# A four-helix binder on the paired helices of a DinB-like domain

Target sequence, a bacterial DinB-like domain-containing protein: MDEYSLHALQSGPKIVERILRVFPHDRLDDRIDSDRFTAREVVSHLADYEQTVLDRIRVANTNPGRAVPDYDADEHANAHHFGEKEVFHEAEVYESRRGMTIDYLNELESSDYSKTFVWNGKEISIADYLCHVLKHDLNHLEQISSYLATEAATLT

Starting binder sequence, a 71-residue minibinder: MEIEEIFKMSRKELEEELEDLARENRPSSDGKRFKHIFELLRYIAEDDPDDEDVREILIELIIQLRVVFKN

Co-folded model of the target and the binder:
């Protein structure tokens, strides 16, 4: 894995923690869109999903070409009470679990990154899945950032 | 740009790099998708924050964005 990509995997948790320092705590549970997680729920989702990320990478490495289970975010939110978690603790869990993913990736050979699993009926390599993980990080950073910006937009 | 160069950039240079990334990717689907991330620095930087803290977050955002926009 190249130096940029490895560092970018570390960046997501750092940015989330920094956002939480400036995010108004009385808005963490605002449901701005009925179809989307609150800011608190997003942080728990990131921490929870990281376990699935590592599991999928392990499948590709140890059982190439095998299908992985679906991840249903709403089911996980209900089972693990995302809306009831303390956000700085969950940001620490996200960072710690990302660290485990990175540790596992550092044990792989360069050729292992072309190994695949089947996701949503489509074969995907570890390398391409990591691109998805980085975009997933940014999508949720964008989501939290949009929540923060909602009040600023109403002031004009 | 090599990652070592990013870590050596001043806050002002990092702000310019982020502005360049926003401008270069504004017409792409990814640039449209991530529009509020560029406003995040406004909230972090508007109150007299530690210059090194702002620099560190700029570095992380730029690295993430460069990897995502490259792919």
């Amino acid at each position: 894995m190249d130096e940029y990509s490895l560092h970018a995997l570390q960046s997501g948790p750092k940015i989330v923690e920094r956002i939480l320092r400036v995010f108004p705590h009385d808005r963490l549970d605002d449901r701005i869109d009925s179809d989307r997680f609150t800011a608190r729920e997003v942080v728990s989702h990131l921490a929870d999903y990281e376990q699935t990320v590592l599991d999928r990478i392990r499948v590709a490495n140890t059982n190439p070409g095998r299908a992985v289970p679906d991840y249903d975010a709403d089911e996980h939110a209900n089972a693990h009470h995302f809306g009831e978690k303390e956000v700085f603790h969950e940001a620490e869990v996200y960072e710690s679990r990302r660290g485990m993913t990175i540790d596992y990736l550092n044990e792989l050979e360069s050729s292992d990154y072309s190994k695949t699993f089947v996701w949503n009926g489509k074969e995907i390599s570890i390398a391409d899945y990591l691109c998805h993980v980085l975009k997933h990080d940014l999508n949720h950073l964008e989501q939290i950032s949009s929540y923060l910006a909602t009040e600023a937009a109403t002031l004009t | 740009m090599e990652i070592e160069e990013i870590f050596k950039m001043s806050r002002k240079e990092l702000e310019e790099e982020l502005e360049d990334l926003a401008r270069e990717n504004r017409p792409s689907s990814d640039g449209k998708r991530f529009k509020h991330i560029f406003e995040l620095l406004r909230y972090i930087a508007e109150d007299d924050p530690d210059d090194e803290d702002v620099r560190e977050i700029l570095i992380e955002l730029i690295i993430q964005l460069r990897v995502v926009f490259k792919n």

## The site and the starting contacts

The binder lay across two stretches of target helix, one running from Glu3 to Val22 and the other from Cys131 to Ala149, with a nearby loop at Ala153 and Leu155. The surface is mixed. Leu134, Leu138, Leu141 and Ile15 offer greasy ground, while Lys14, Arg18, Arg21 and Lys135 bring positive charge, and Glu3 and Glu142 negative charge.

Three parts of the binder met this surface. Helix 1 placed Ile3, Ile6 and Phe7 around target Tyr4 and His7. Helix 3 set Phe34, His36 and Ile37 along Leu138 to Ser146. Helix 4 ran between the two target helices, with binder Glu60 hydrogen-bonded to His7 and Ser11 and salt-bridged to Lys14. All structures and all binding outcomes described here were calculated by models; none was measured at the bench.

## The middle of helix 4

Round 1 combined Asp48→Leu + Glu60→Tyr + Leu61→Phe. Together they were predicted to impair binding severely, so the starting design remained the best design so far. Leu48, in a loop, gained contact with target Arg18, and Phe61 reached Leu138 as well as Ile15. Tyr60, however, lost the salt bridge to Lys14 and both hydrogen bonds, settling instead near Ala8, Gly12 and Leu141. The predicted pose moved, and binder Phe34 left Leu138, Asn139 and Glu142. The loss of negative charge beside Lys14 may have contributed.

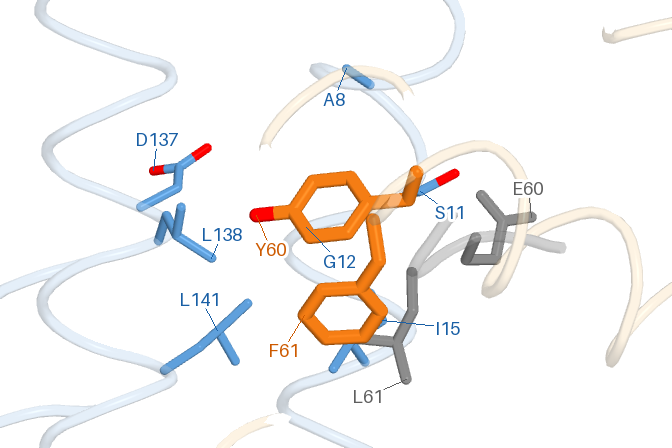
Binder mutations Glu60→Tyr + Leu61→Phe, with the old side chains in gray, the new ones in orange and target residues including Ser11, Ile15 and Leu138 in blue. Throughout, dashed lines are the polar contacts of just the one model drawn; a bond that most other predictions lack is treated as absent in the text.

Round 2 tested Pro27→Asn + Asp47→Arg + Gln64→Leu. The set was predicted to improve binding greatly, and it was carried forward as the best design so far. Residue 27, in a loop, touched nothing before or after. On helix 3, Arg47 came to rest on Val22. On helix 4, residue 64 had met Leu138 as glutamine; as leucine it met both Leu134 and Leu138. A nonpolar side chain plausibly suits that greasy patch better, though the round does not separate the three mutations.

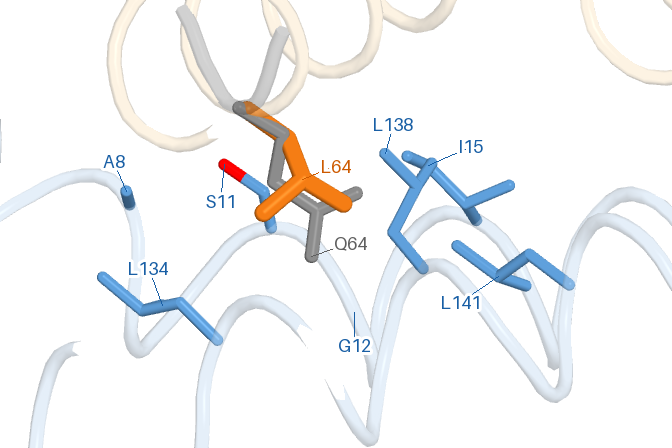
Binder mutation Gln64→Leu, shown with target residues including Ile15, Leu134, Leu138 and Leu141.

## Helix 1 and its neighbours on helix 4

In round 3, Ile3→Leu + Ile63→Thr + Arg66→Lys were introduced. The trio was predicted to be harmless, with binding about unchanged, and the best design so far was kept. Leu3 still touched Glu3, Tyr4 and His7 of the target, and Thr63 still touched Tyr4, His7 and Ala8. Lys66 gave up a hydrogen bond to Tyr4 but stayed against its side chain. The largely preserved contacts fit the neutral result.

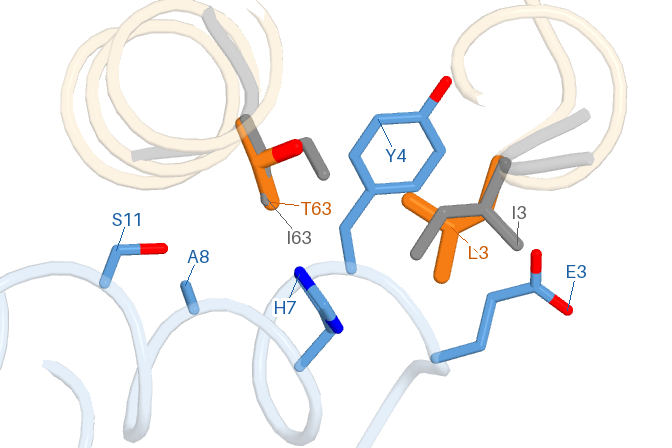
Binder mutations Ile3→Leu + Ile63→Thr, shown with target residues Glu3, Tyr4, His7, Ala8 and Ser11.

Round 4 brought together Ile3→Leu + Asn25→Glu + Glu60→Tyr. Affinity was expected to fall, and the best design so far stood. This time Leu3 kept only Tyr4, while residue 25, on helix 2, touched nothing in either form. Tyr60 again lost the salt bridge to Lys14 and the hydrogen bonds to His7 and Ser11, and the pose shifted. An uncharged ring seems a poor replacement for an acid beside a lysine, although the other mutations may have added to the loss.

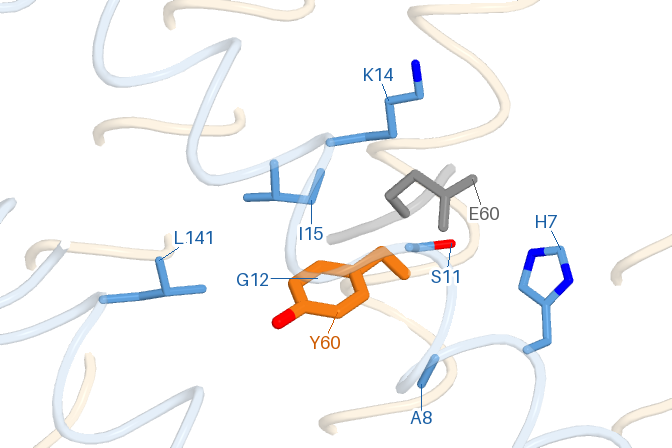
Binder mutation Glu60→Tyr, shown with target residues including His7, Ser11, Lys14 and Leu141.

Round 5 paired changes at both ends of the binder with one at its centre: Glu2→Lys + Asp53→Ile + Leu64→Trp. Binding was predicted to be impaired, and nothing was carried forward. Lys2, near the start of the chain, made only marginal contact with Tyr4, as Glu2 had. At the start of helix 4, Ile53 still lay on Arg18 but lost the salt bridges to Arg18 and Arg21. Trp64 touched more residues than Leu64, from Ser11 to Leu141, and hydrogen-bonded to the backbone of Leu134. More contact at position 64 therefore did not ensure a better prediction; the lost acid at 53 is one possible reason.

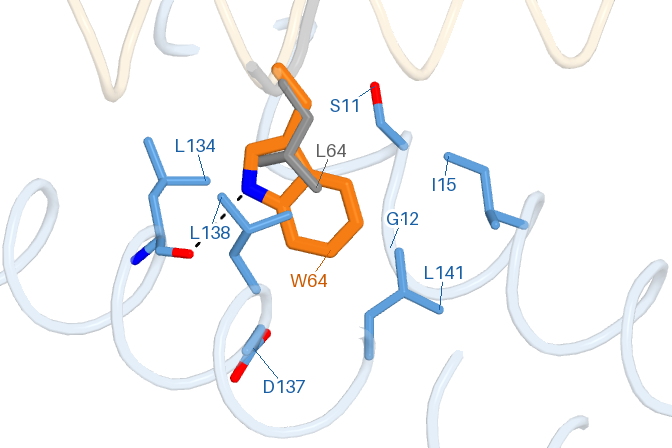
Binder mutation Leu64→Trp, shown with target residues including Gly12, Leu134, Asp137 and Leu141.

## The far end of helix 3 and the acids of helix 4

Round 6 consisted of Tyr43→Arg + Leu61→Thr + Arg66→Lys. The combination was predicted to improve binding, and it became the best design so far. On helix 3, Tyr43 had rested on Val22 and Leu148; Arg43 instead hydrogen-bonded to the backbone of Leu148 and lay against Leu155. On helix 4, Thr61 nearly lost touch with Ile15, and Lys66 kept contact with Tyr4 without its hydrogen bond. The new polar contact from Arg43 may have helped, but no single mutation can be credited.

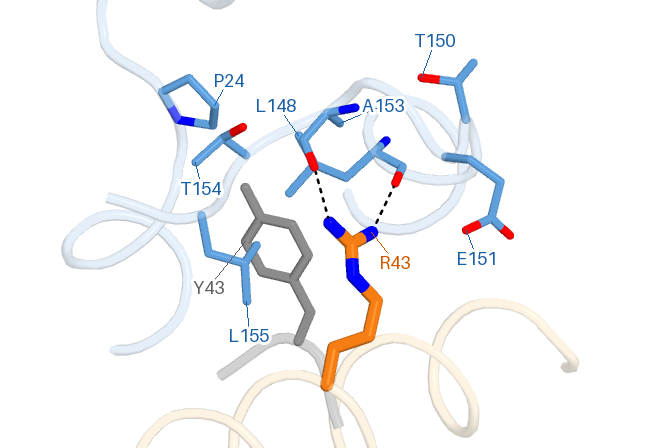
Binder mutation Tyr43→Arg, shown with target residues including Leu148, Ala153 and Leu155.

Round 7 joined Asp20→Arg + Asp53→Lys + Glu60→Tyr. The set was predicted to be very harmful, and the best design so far was retained. Residue 20, on helix 2, had no target contact in either form. Lys53 replaced a salt bridge to Arg21 with a like charge close to Arg18. Tyr60 lost its polar contacts with His7, Ser11 and Lys14, the pose moved, and Phe34 came away from Leu138, Asn139 and Glu142. Loss of acidic charge at 53 and 60, both near basic target residues, plausibly weakened the fit.

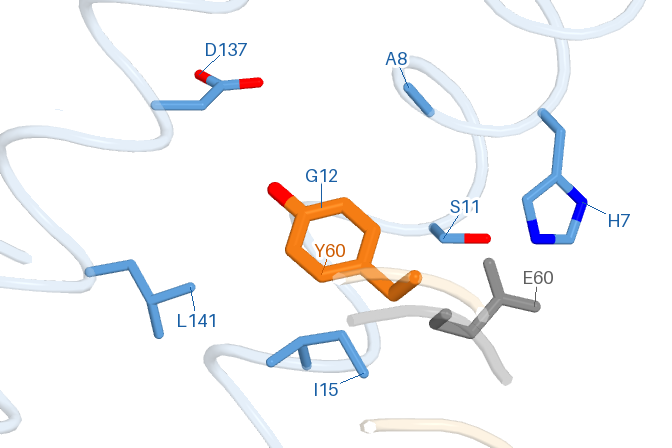
Binder mutation Glu60→Tyr, shown with target residues including His7, Ser11, Ile15 and Asp137.

In round 8 the mutations were His36→Lys + Asp53→Lys + Glu60→Tyr. Affinity was expected to drop sharply, leaving the best design so far in place. On helix 3, His36 had hydrogen-bonded to Glu142 through both side chain and backbone and touched Ser145 and Ser146; Lys36 kept only contact with Glu142 and a backbone hydrogen bond to Ser145. Lys53 lost the Arg21 salt bridge. Tyr60 found a hydrogen bond to Gln10 but not the charge pairing with Lys14, a loss common to the tyrosine variants.

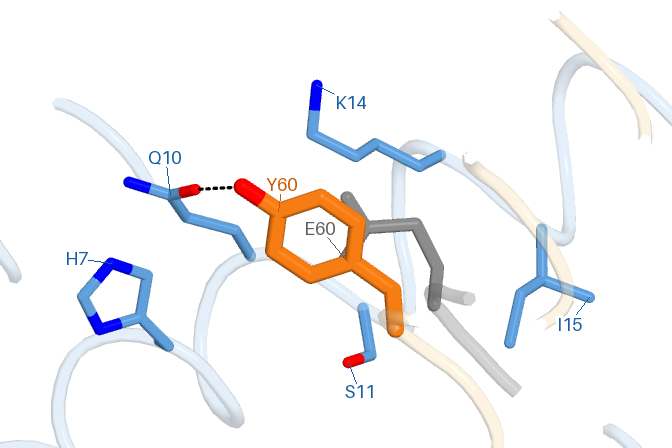
Binder mutation Glu60→Tyr, shown with target residues His7, Gln10, Ser11, Lys14 and Ile15.

Round 9 tried Ile44→Val + Asp53→Lys + Ile63→Thr. Binding was predicted to be impaired, and the design was not adopted. Val44, on helix 3, no longer reached Val22, which may reflect its smaller size. Lys53 exchanged its salt bridge with Arg21 for a backbone hydrogen bond to Arg18. Thr63 gained a hydrogen bond to Tyr4 but lost His7. Since threonine at 63 had been harmless in round 3, the other two changes are the likelier sources of the loss.

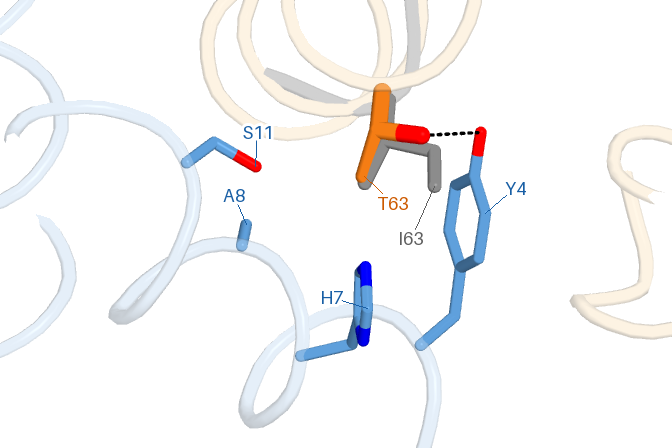
Binder mutation Ile63→Thr, shown with target residues Tyr4, His7, Ala8 and Ser11.

## The Phe34 and His36 contacts of helix 3

Round 10 held His36→Tyr + Arg47→Ala + Leu64→Arg. It was predicted to be strongly harmful, and the best design so far did not change. Tyr36 gave up Glu142 altogether and moved towards Leu148 and Ala149. Ala47 lost Leu155, and Arg64 kept Leu138 but lost Ile15 and Leu134. The pose also shifted. A charged side chain seems ill matched to the greasy ground under position 64, but the other losses cannot be set aside.

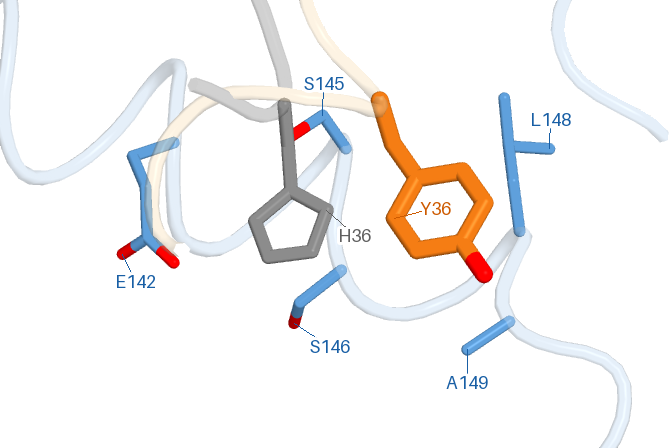
Binder mutation His36→Tyr, shown with target residues Glu142, Ser145, Ser146, Leu148 and Ala149.

Round 11 contained Met1→Phe + Ile6→Leu + Phe34→Glu. Together these were expected to reduce affinity greatly, and none was kept. Phe1 held the backbone hydrogen bond to Tyr4 and added side-chain contact, whereas Leu6 lost Tyr4. Glu34 lost everything Phe34 had touched: Leu138, Asn139 and Glu142. An acid is a poor stand-in for an aromatic ring on Leu138, especially with Glu142 nearby.

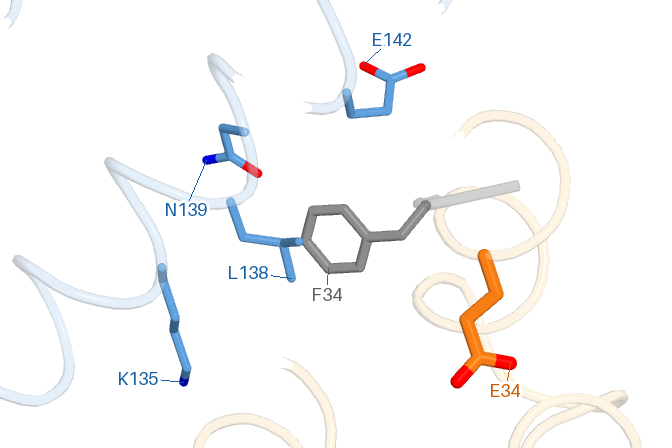
Binder mutation Phe34→Glu, shown with target residues Lys135, Leu138, Asn139 and Glu142.

In round 12, Glu2→Lys + His36→Lys + Ile44→Val came together. The result was predicted to be harmful, and the best design so far stood. Lys2 removed a like charge close to target Glu3, yet made little contact. Lys36 kept Glu142 but lost both hydrogen bonds and the two serines. Val44 moved from Val22 to Leu148. The opposite charge of lysine and Glu142 evidently did not make up for the combined changes.

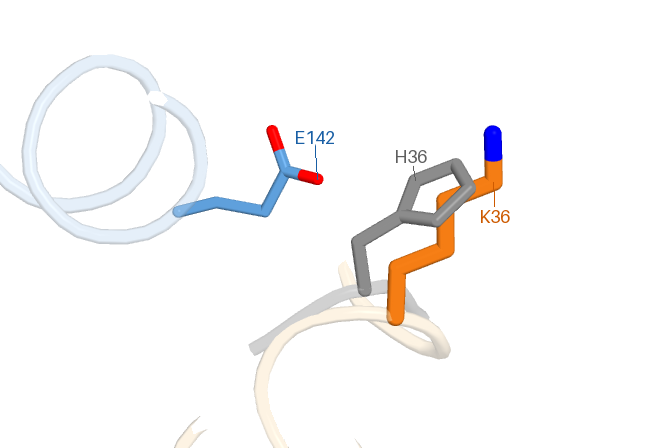
Binder mutation His36→Lys beside target residue Glu142, with the old binder laid onto the new pose.

Round 13 set Asp30→Phe + Phe34→Glu + Glu60→Met. Binding was predicted to be severely impaired, and the best design so far was kept. Phe30, on helix 3, gained Lys135, Leu138 and Asn139. Glu34 still touched Leu138 but placed a like charge close to Glu142. Met60 retained Ser11, Lys14 and Ile15 and a backbone hydrogen bond to Ser11, but not the salt bridge. Unfavourable charge at 34 and missing charge at 60 are both plausible causes.

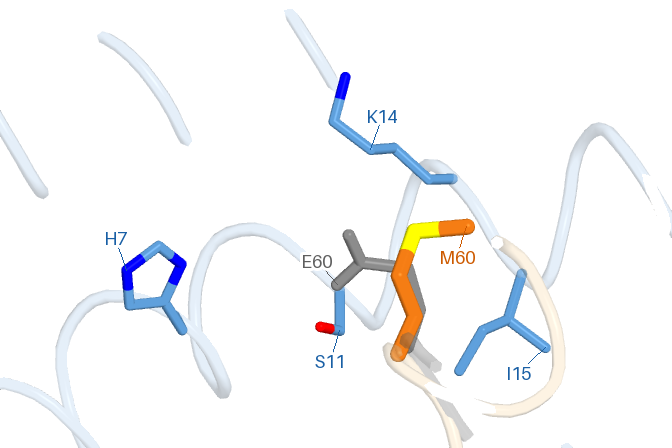
Binder mutation Glu60→Met, shown with target residues His7, Ser11, Lys14 and Ile15.

## Polar and acidic variants across the interface

Round 14 was built from Ile6→Arg + Asp53→Asn + Leu64→Gln. It was predicted to impair binding, so the best design so far remained. Arg6 hydrogen-bonded to Tyr4 in place of isoleucine's nonpolar contact. Asn53 traded the Arg21 salt bridge for hydrogen bonds to Arg18. Gln64 bonded to Asp137 and to the backbone of Ala8, but left Ile15 and Leu134. New hydrogen bonds thus did not offset the lost nonpolar and charged contacts, though the blame cannot be divided.

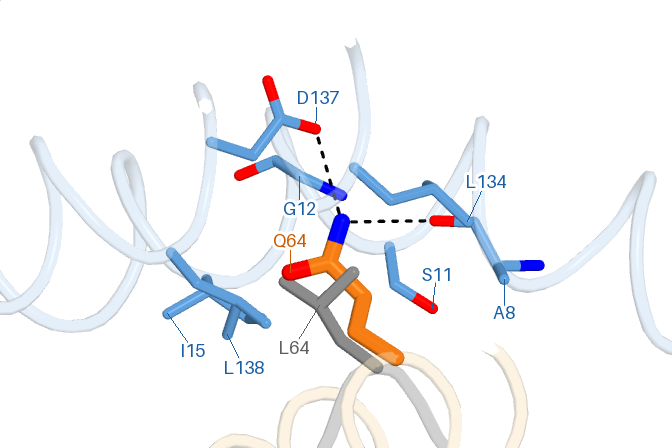
Binder mutation Leu64→Gln, shown with target residues including Ala8, Leu134, Asp137 and Leu138.

Round 15 substituted Glu2→Ile + Phe34→Tyr + Glu60→Asp. The changes were predicted to be harmless overall, with binding about the same, and the best design so far was not replaced. Ile2 hardly met Tyr4. Tyr34 held all three contacts of Phe34 and added a hydrogen bond to Asn139. Asp60 lost His7 and the recorded salt bridge, but stayed on Ser11, Lys14 and Ile15. Keeping an aromatic ring at 34 and an acid at 60 may explain the tolerance.

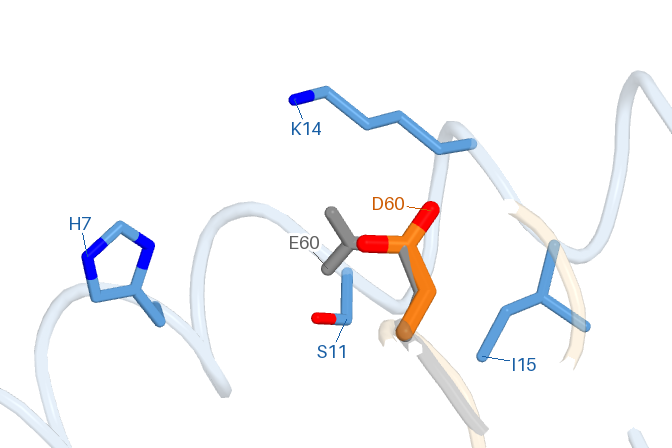
Binder mutation Glu60→Asp, shown with target residues His7, Ser11, Lys14 and Ile15.

## Helix 1 and the buried faces of helices 3 and 4

Round 16 introduced Ile3→Tyr + Glu4→Arg + Arg43→Ile. A large loss of affinity was expected, and the best design so far was unchanged. Tyr3 kept its three contacts and added a hydrogen bond to His7. Arg4 removed the like charge close to target Glu3 but made no contact of its own. Ile43 touched Leu148 but, lacking a polar side chain, lost the hydrogen bond to its backbone, as well as Leu155. The Tyr4 contacts of Met1 and Ile6 also vanished.

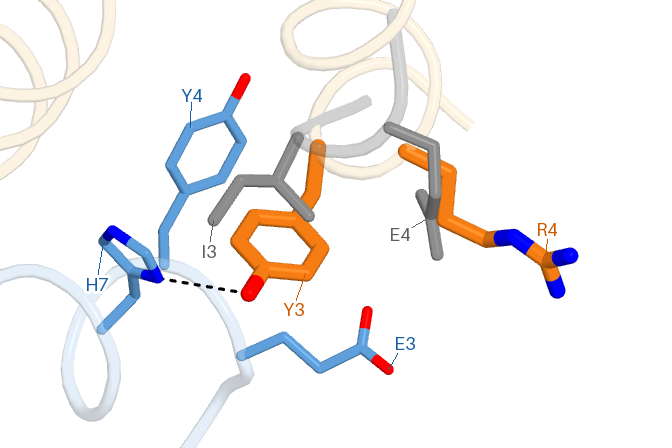
Binder mutations Ile3→Tyr + Glu4→Arg, shown with target residues Glu3, Tyr4 and His7.

Round 17 altered three nonpolar positions, with Leu40→Met + Ile57→Tyr + Val68→Phe. The set was predicted to be very harmful and was not carried forward. Met40, on helix 3, lost Leu148; on helix 4, Tyr57 lost Arg18 and Phe68 lost Leu134. The larger rings at 57 and 68 may have fitted poorly, but these modest contact losses do not fully explain so large a drop.

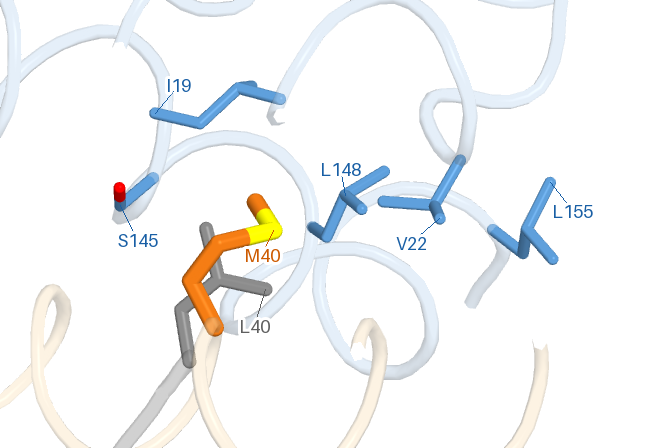
Binder mutation Leu40→Met, shown with target residues including Ile19, Ser145, Leu148 and Leu155.

Round 18 comprised Ile3→Ala + Phe7→Ser + Lys35→Arg. Binding was predicted to be impaired severely, and the best design so far held. Ala3 kept Tyr4 but lost Glu3 and His7, and Ser7 lost His7 entirely. Residue 35, on helix 3, was marginal before and made no contact after. Smaller side chains on helix 1 probably left less nonpolar contact; Phe34 also lost Leu138 and Asn139.

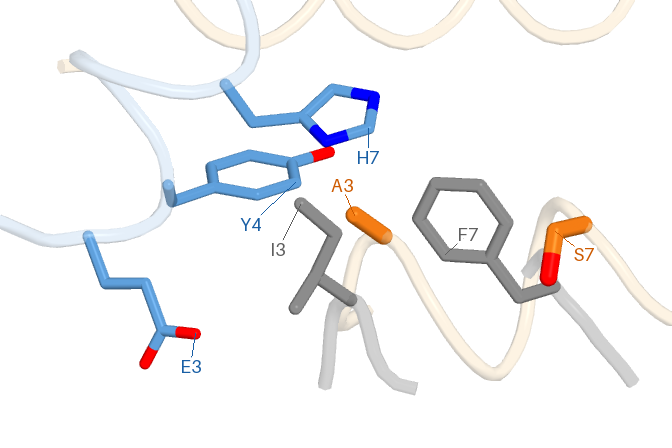
Binder mutations Ile3→Ala + Phe7→Ser, shown with target residues Glu3, Tyr4 and His7.

Round 19 tested Glu4→Arg + Ile37→Tyr + Ile63→Ala. Binding was predicted to suffer, and the best design so far was retained. Arg4 again made no contact. Tyr37 kept its backbone hydrogen bond to Glu142 and reached Ile15 and Ile19, so its contacts alone do not explain the loss. Ala63, much smaller than isoleucine, only grazed Tyr4, His7 and Ala8, which may have mattered.

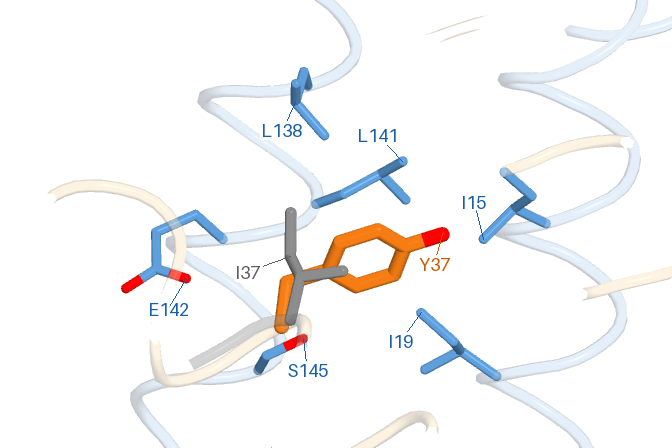
Binder mutation Ile37→Tyr, shown with target residues including Ile15, Ile19, Leu141 and Glu142.

## The final design and what this target wants

The overall best was the design from round 6, predicted to bind far better than the start. It carried Pro27→Asn, Tyr43→Arg, Asp47→Arg, Leu61→Thr, Gln64→Leu and Arg66→Lys.

Final binder sequence: MEIEEIFKMSRKELEEELEDLARENRNSSDGKRFKHIFELLRRIAERDPDDEDVREILIETIILLKVVFKN

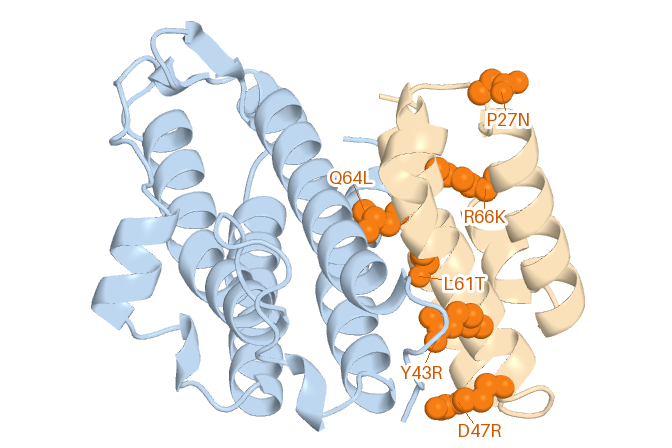
The whole final complex, with the target in pale blue, the binder in pale orange and the side chains that differ from the start as orange spheres.

The predictions favored an acid at binder position 60, beside target Lys14. Glutamate was kept and aspartate was tolerated, whereas every set containing tyrosine or methionine there fared worse. Position 53, near Arg18 and Arg21, also appeared to favor aspartate: sets with isoleucine, lysine or asparagine all lost ground, though always alongside other changes.

Position 64 faces Leu134 and Leu138, and leucine appeared in the favored designs. Sets placing tryptophan, arginine or glutamine there in its stead did worse. Position 34 favored an aromatic ring on Leu138 and Asn139; tyrosine was tolerated, but glutamate near Glu142 is best avoided. Histidine at 36 is worth keeping for its contacts with Glu142 and the neighbouring serines, since the lysine and tyrosine sets both declined.

On helix 1, the predictions favored nonpolar bulk at 3, 6 and 7 around Tyr4 and His7. Leucine at 3 was harmless in one set but part of a loss in another, and alanine and tyrosine appeared only in sets that did much worse. At 63, isoleucine is the safer choice, although threonine was tolerated once. Arginine at 43 looks favorable for the backbone of Leu148, and arginine at 47 for Val22 or Leu155, but neither was tested alone.

Above all, the predictions favored matching character, with acids near the target's basic residues and nonpolar side chains on its leucines. Added size or extra hydrogen bonds did not reliably compensate when that match was lost.